Designing a Minibinder for CheW

Burying a protein surface means covering its oily side chains without leaving its polar groups short of hydrogen bonds. The site considered here, on CheW from Solirubrobacterales, mixes both kinds of chemistry across strands, loops and helical structure.

Target sequence: MTACVRVLLGRERYGVPVERVREVAELGDVVAVPGAGPHVAGIRHLHGELLPVIRLDGLLRAPAAARRRIVVVEDGARRAGLAVDAAEEVEELPTPDRPGGALTLGAVLHDDHLIGLLNVPALLDAVTATVA

Starting 93-residue minibinder: MASRRERLRRLHKRLKDAGYLVLAVRAEDGERVVLFLTGKPKPRTVGGRNYLVQEYEDDEGEKIYLIYVEDENELTILIADSDEEYEEELRRR

The predicted pose of the binder on its target:
Amino acid sequence: MTACVRVLLGRERYGVPVERVREVAELGDVVAVPGAGPHVAGIRHLHGELLPVIRLDGLLRAPAAARRRIVVVEDGARRAGLAVDAAEEVEELPTPDRPGGALTLGAVLHDDHLIGLLNVPALLDAVTATVA
Amino acid sequence: MASRRERLRRLHKRLKDAGYLVLAVRAEDGERVVLFLTGKPKPRTVGGRNYLVQEYEDDEGEKIYLIYVEDENELTILIADSDEEYEEELRRR
Repeated sequence: MTACVRVLLGRERYGVPVERVREVAELGDVVAVPGAGPHVAGIRHLHGELLPVIRLDGLLRAPAAARRRIVVVEDGARRAGLAVDAAEEVEELPTPDRPGGALTLGAVLHDDHLIGLLNVPALLDAVTATVA
Repeated sequence: MASRRERLRRLHKRLKDAGYLVLAVRAEDGERVVLFLTGKPKPRTVGGRNYLVQEYEDDEGEKIYLIYVEDENELTILIADSDEEYEEELRRR
């Protein structure tokens, strides 16, 4: 069992392990950055910090409808906002028992939904790899 | 003394190796790569424009400043080596 924030990307569901989540906020004013990599939507000025906002559709190969929330995640000194359609209540999810695709720790069937558990460190590595 | 480009490359590698989330800024062949660091930039207002300034120290102990200029829903990044240089650059804009 892993406590996760459930997030929506279109009709697809993911879990973000709660130990990686700093906060959930409105998307807010995301300022475009000319020349940023394909996975960077822009930056958000949040609580006196510049926070890169990451679009997930290319990274997870998931179509996206609307981005209304950011889930602020961290891995050591690395912080970023994941732009998602919705962020739901924290829920205990079973240990993944099947493959979940790239950038996941696996997937689990829970309450008739297939939920991919996001691998936050791998996701942040993938974002920085595309900047070179 | 190393060029600014080489100093920035070394700084980028050092911060990345220390575990910071780094998106490099590189003005090469017209491309731009944005460098974002998990830190608290210092706000400044010059000539009615608002700026956020992050200060770094390179491997020789010299300062490098990344200056984020928000303009018309875009972010421009300026790089400078001293307070005087970046203030002068901001005035030209």

Structures and outcomes are computed, not measured, with each change judged from a model of the complex. Every swap is in the binder, and each candidate is built from and compared with the best design so far. The starting design cannot be placed reliably on the target.

1. What does H12Q+T38N do, changing the first helix and a loop? Predicted binding is improved, and both swaps are kept. The binder now has a defined position, with N38 hydrogen-bonding to the backbone of target A77 and R79 and resting against target R78. Q12 makes no consistent contact. Asparagine's amide suits exposed backbone, making N38 a plausible contributor, but the swaps are not tested separately.

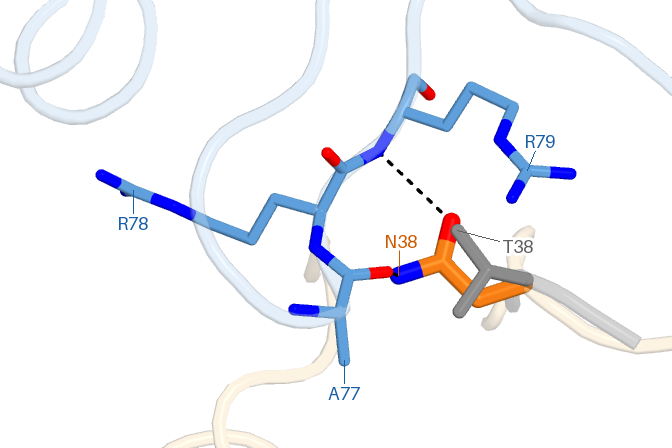
T38N beside target A77, R78 and R79, with the old side chain gray, the new one orange and target residues blue, as in all close-ups. Throughout, dashed lines are the polar contacts of just the one model drawn; the text counts only contacts that most of the models share.

2. How does K16R+E74Q+I77Y fare, altering the first helix and strand 6? It is expected to be a weaker binder and is set aside. Before the swaps, K16 lies against target T128, E74 against target P34, and I77 grazes target V33. Afterward the model finds no dependable arrangement. Added bulk or the lost negative charge could be responsible.

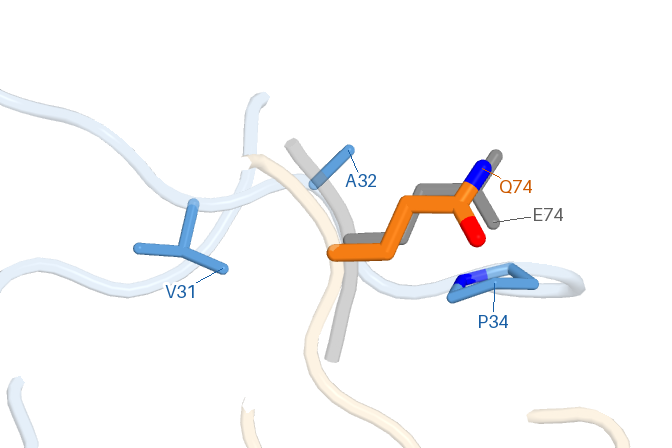
E74Q with target V31, A32 and P34.

3. What follows from R32K+N73A, in strands 2 and 6? Predicted binding is essentially unchanged, so neither swap is adopted. K32 gives up the arginine's faint contact with target V131. A73 keeps the asparagine's backbone hydrogen bond to the backbone of target A32, which makes sense because such a bond needs no particular side chain.

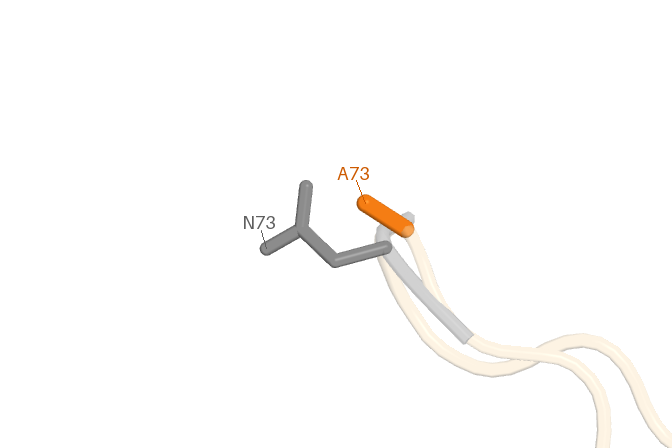
N73A, with no target residue near enough to draw.

4. How does A24P, in strand 1, affect the design? Predicted binding is stronger, and the proline stays. The alanine only brushes target G35, A36, G37 and A129, whereas P24 sits against target V131. Binder L37 loses contact with target I43. Proline's nonpolar ring suits a valine neighbor and restricts the backbone, either of which may explain the gain.

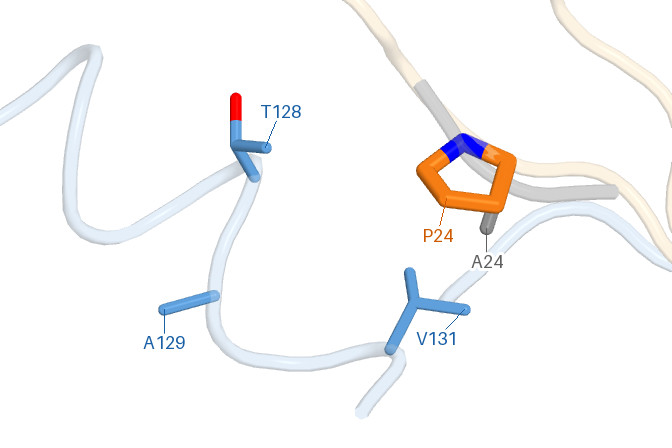
A24P with target T128, A129 and V131.

5. What comes of R26L+D81E, in strand 1 and a loop? The calculation disfavors the pair, and it is dropped. L26 retains the backbone hydrogen bond to target G35 but not the arginine's packing there, and binder K16 leaves target T128. Neither D81 nor E81 contacts the target consistently. The lost packing may matter, though it cannot be assigned to either swap.

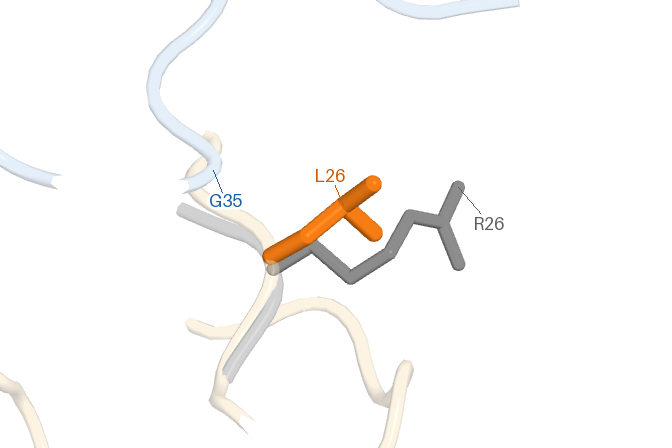
R26L next to target G35.

6. What about R5E+R26L+F36N, in the first helix, strand 1 and a loop? This candidate is predicted to bind more tightly, and all three swaps carry forward. L26 preserves both the backbone bond and the packing with target G35. Positions 5 and 36 have no stable target contact before or after. Binder L37 regains target I43 and N38 gains packing and a backbone hydrogen bond at target R79, while P41 and Y68 lose target L50. Since R26L also appears in candidate 5, its accompanying swaps evidently matter.

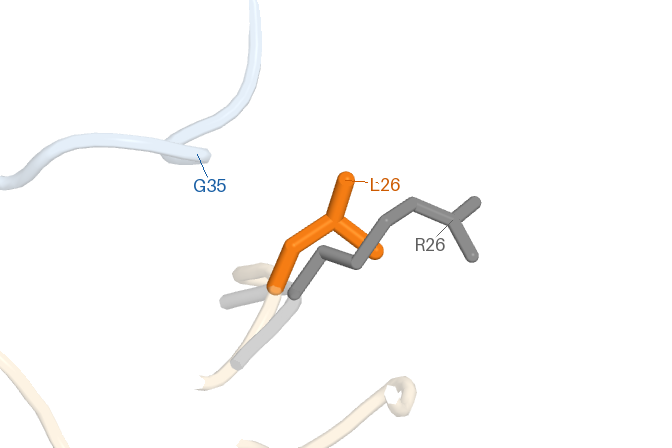
R26L and target G35 in this candidate.

7. How does L21Y+V22H+V25W fare, in strand 1 and the loop before it? Predicted binding is much weaker, and the swaps are discarded. Originally L21 rests on target R78 and L124, the backbone of V22 hydrogen-bonds to target T128, and V25 lies on target A36. The variant has no reliable placement. Three larger aromatic side chains may overcrowd this closely fitted stretch.

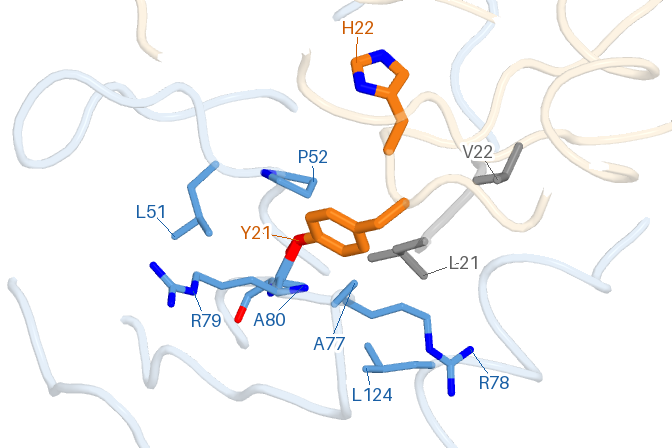
L21Y and V22H among target residues including P52, R78 and L124.

8. What does V34I+I77V do in strands 2 and 6? The calculation favors it, making it the best design so far. I34 loses the valine's slight contact with target V131, while V77 grazes target V33, which I77 was not consistently reaching. Binder V25 gains target G35, but Q12 loses target V131 and L23 loses target V40 and V127. These contacts do not readily explain the gain.

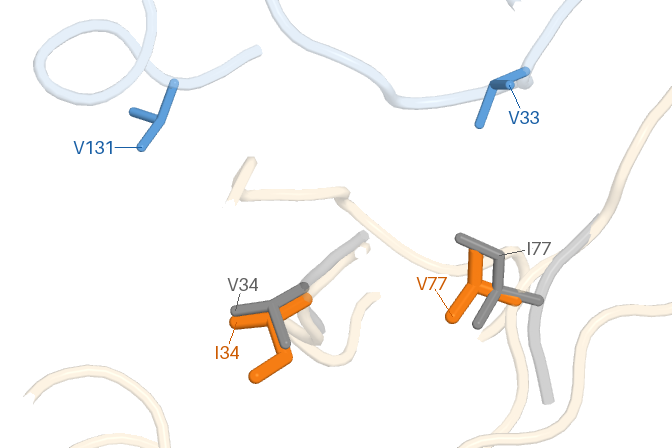
V34I and I77V with target V33 and V131.

9. What happens with L21M+R32A+N38K, in two loops and strand 2? Predicted binding is sharply reduced, so none is kept. M21 holds the leucine's contacts with target R78 and L124 and adds target T128, while A32 no longer grazes target V131. K38 merely brushes target G76 and A77, losing the asparagine's packing on target R78 and R79 and its bond to the R79 backbone. A lysine may be unwelcome beside those arginines. Binder L37 also leaves target I43 and P52, and L75 leaves I43, losses that new contacts from K16, L23 and I34 apparently do not offset.

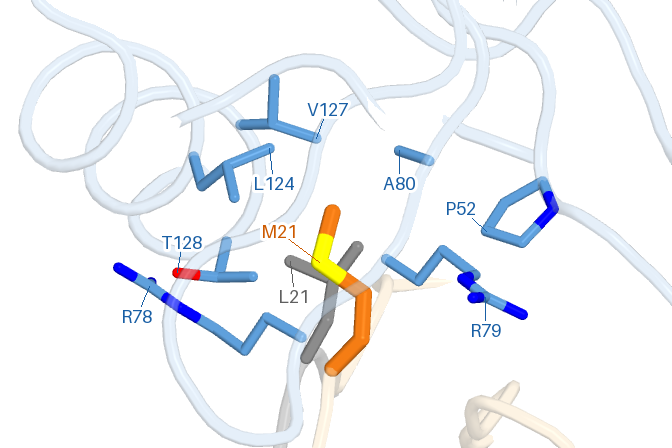
L21M with target residues including R78, L124 and T128.

10. How does the loop swap E70Q affect the design? A much weaker binder is expected, and E70 remains. The glutamate lies against target V31 and H45 and hydrogen-bonds to the histidine; the neutral glutamine keeps only V31. Binder L21 also loses target L124, and L26 loses its backbone bond to target G35, although Y20, K40 and P41 gain contacts. The penalty may reflect this wider rearrangement more than one missing bond at H45.

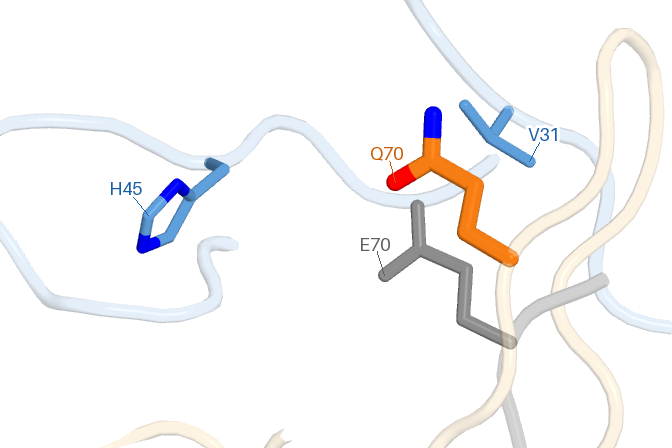
E70Q beside target V31 and H45.

11. What results from L75H, in strand 6? It is predicted to bind far more weakly and is rejected. L75 packs against target V33 and I43, with a backbone hydrogen bond to target A32. With histidine, the model cannot settle the binder in place. A flat, polar ring is probably a poor substitute for leucine on this oily patch.

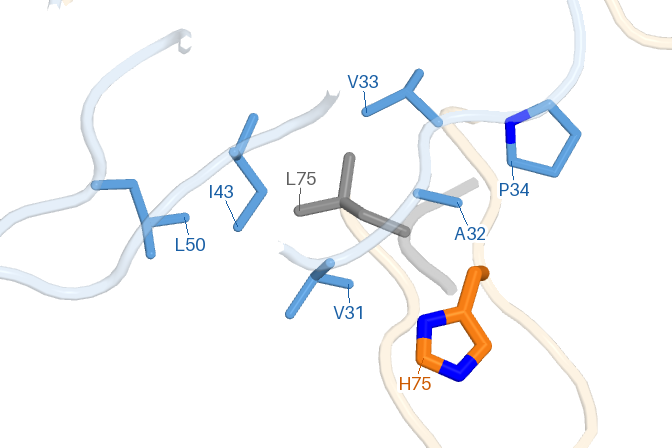
The L75H variant laid onto the earlier design's pose, with target residues including A32, V33 and I43.

12. What does L35I do in strand 2? Predicted binding stays about the same, and L35 is retained. A glancing contact with target I43 becomes one with target V33, while binder Y20 gains target A77 and L21 gains target T128. Position 35 seems peripheral enough to accept either of these similar side chains.

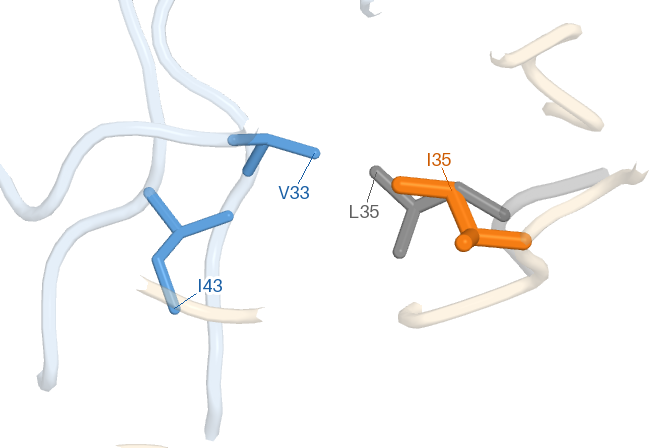
L35I near target V33 and I43.

13. How does the loop swap E70P fare? Predicted binding is improved, and the swap is carried forward. P70 has no lasting target contact, giving up the glutamate's packing on target V31 and H45 and its hydrogen bond to H45. The whole binder shifts: L23 gains target V40, P24 gains target A36, and V25 leaves target G35 and A36. The backbone bond from L26 moves from target G35 to P34. Proline may reshape the loop to allow a better fit. Both Q70 and P70 lose the H45 bond, so that loss alone cannot explain their opposite outcomes.

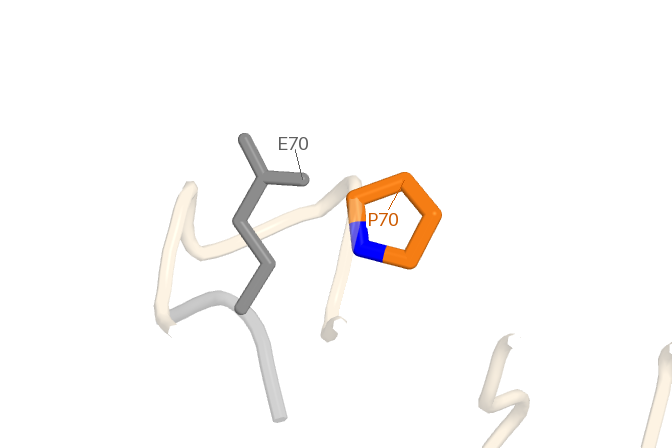
E70P, with the old binder laid onto the new pose and no target residue near enough to draw.

14. What comes of G19P+P24A, in a loop and strand 1? The calculation strongly disfavors it, and both swaps are dropped. Where G19 grazes target A77 and R78, P19 makes a backbone bond to R78. A24 still touches target V131 and trades packing on target A36 for a backbone bond. Binder L21 and L66 gain contacts, but L23 loses target V40, L37 loses target V33, and G39 loses its backbone bond to target L50. Moving the proline may stiffen the wrong part of the chain.

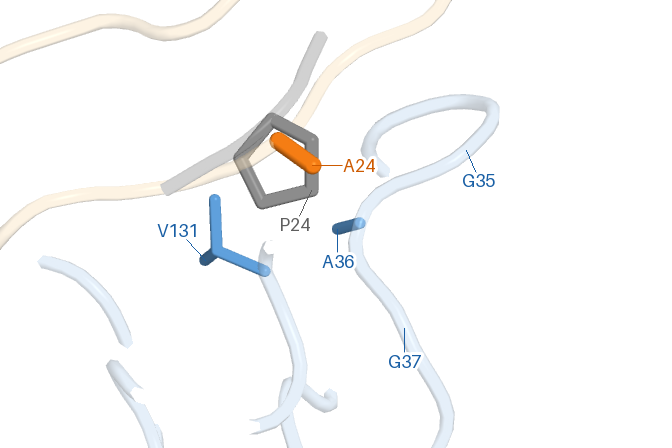
P24A with target G35, A36, G37 and V131.

15. What follows from L26D+L37V, in strand 1 and a loop? Predicted binding falls steeply, so the pair is set aside. D26 keeps the leucine's packing and backbone bond with target P34. L37 spans target V33, I43 and P52, but V37 reaches only P52. Despite new contacts from binder V25, L66 and N73, L23 loses target P52, P24 loses target A36, and G39 loses its bond to target L50. Valine may be too short, though placing a charge beside P34 could also be costly.

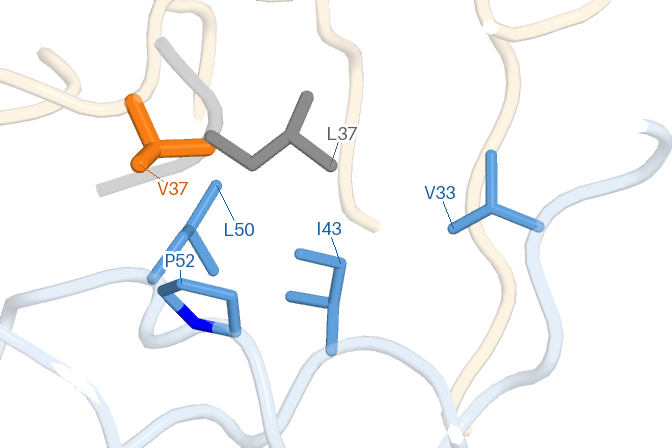
L37V with target V33, I43, L50 and P52.

16. How does P24R+L37F+L75I fare, in strand 1, a loop and strand 6? Much weaker binding is predicted, and the swaps are not kept. R24 retains target V131 but loses target A36. F37 keeps target I43 and P52 and exchanges V33 for L50. I75 keeps target V31, exchanges V33 for I43, and adds a backbone bond to target A32. Both leucine replacements thus leave target V33, a possible cause alongside the removal of P24.

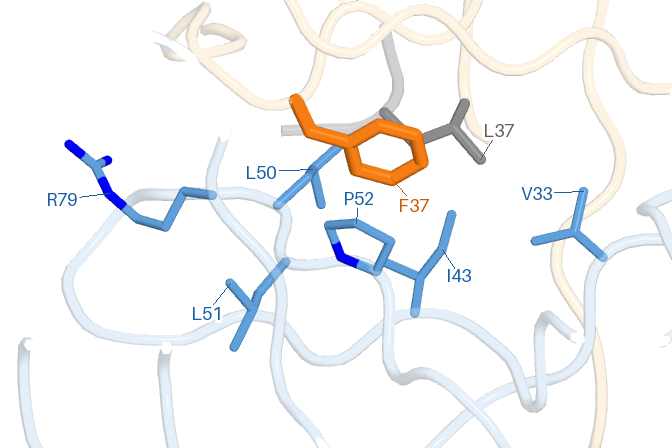
L37F with target residues including V33, I43, L50 and P52.

The best design overall is candidate 13, which carries R5E+H12Q+A24P+R26L+V34I+F36N+T38N+E70P+I77V. It has a confidently modelled interface and is predicted to bind far more strongly than the starting design.

Final sequence: MASREERLRRLQKRLKDAGYLVLPVLAEDGERVILNLNGKPKPRTVGGRNYLVQEYEDDEGEKIYLIYVPDENELTVLIADSDEEYEEELRRR

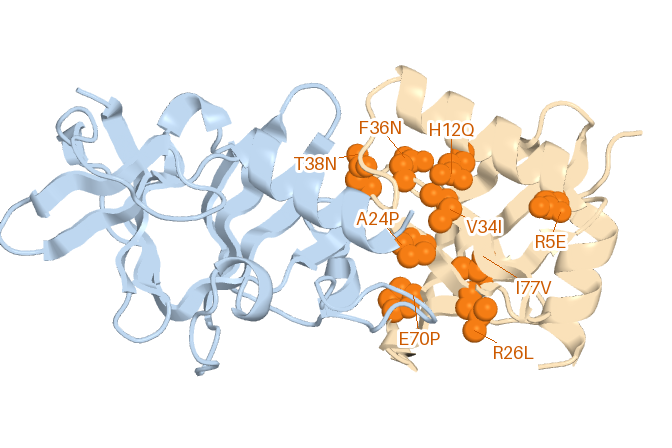
The final complex, with the target pale blue, the binder pale orange and side chains that differ from the start as orange spheres.

The predictions favor a largely nonpolar binding face held in register by backbone hydrogen bonds. Leucines at binder positions 37 and 75 cover the target patch formed by V31, V33, I43 and P52. Binder L21 lies on target R78 and L124, L23 on target V40 and P52, and V25 on target V33. Proline is favored at binder position 24, against target A36 and V131, and at 70, where it seems to act indirectly.

Backbone bonds join binder L26 to target P34 and binder G39 to target L50. Binder K40 and P41 meet target E49, while L52 and Y68 cover target H45, though none of these four is varied. Asparagine at binder position 38 accompanies the first improvement but is not among the final design's main contacts.

The calculations argue most directly against histidine at binder position 75 and glutamine at 70. With less certainty, because the swaps come in groups, they also disfavor bulky aromatics at 21, 22 and 25, lysine at 38, replacing P24, and shrinking or enlarging L37.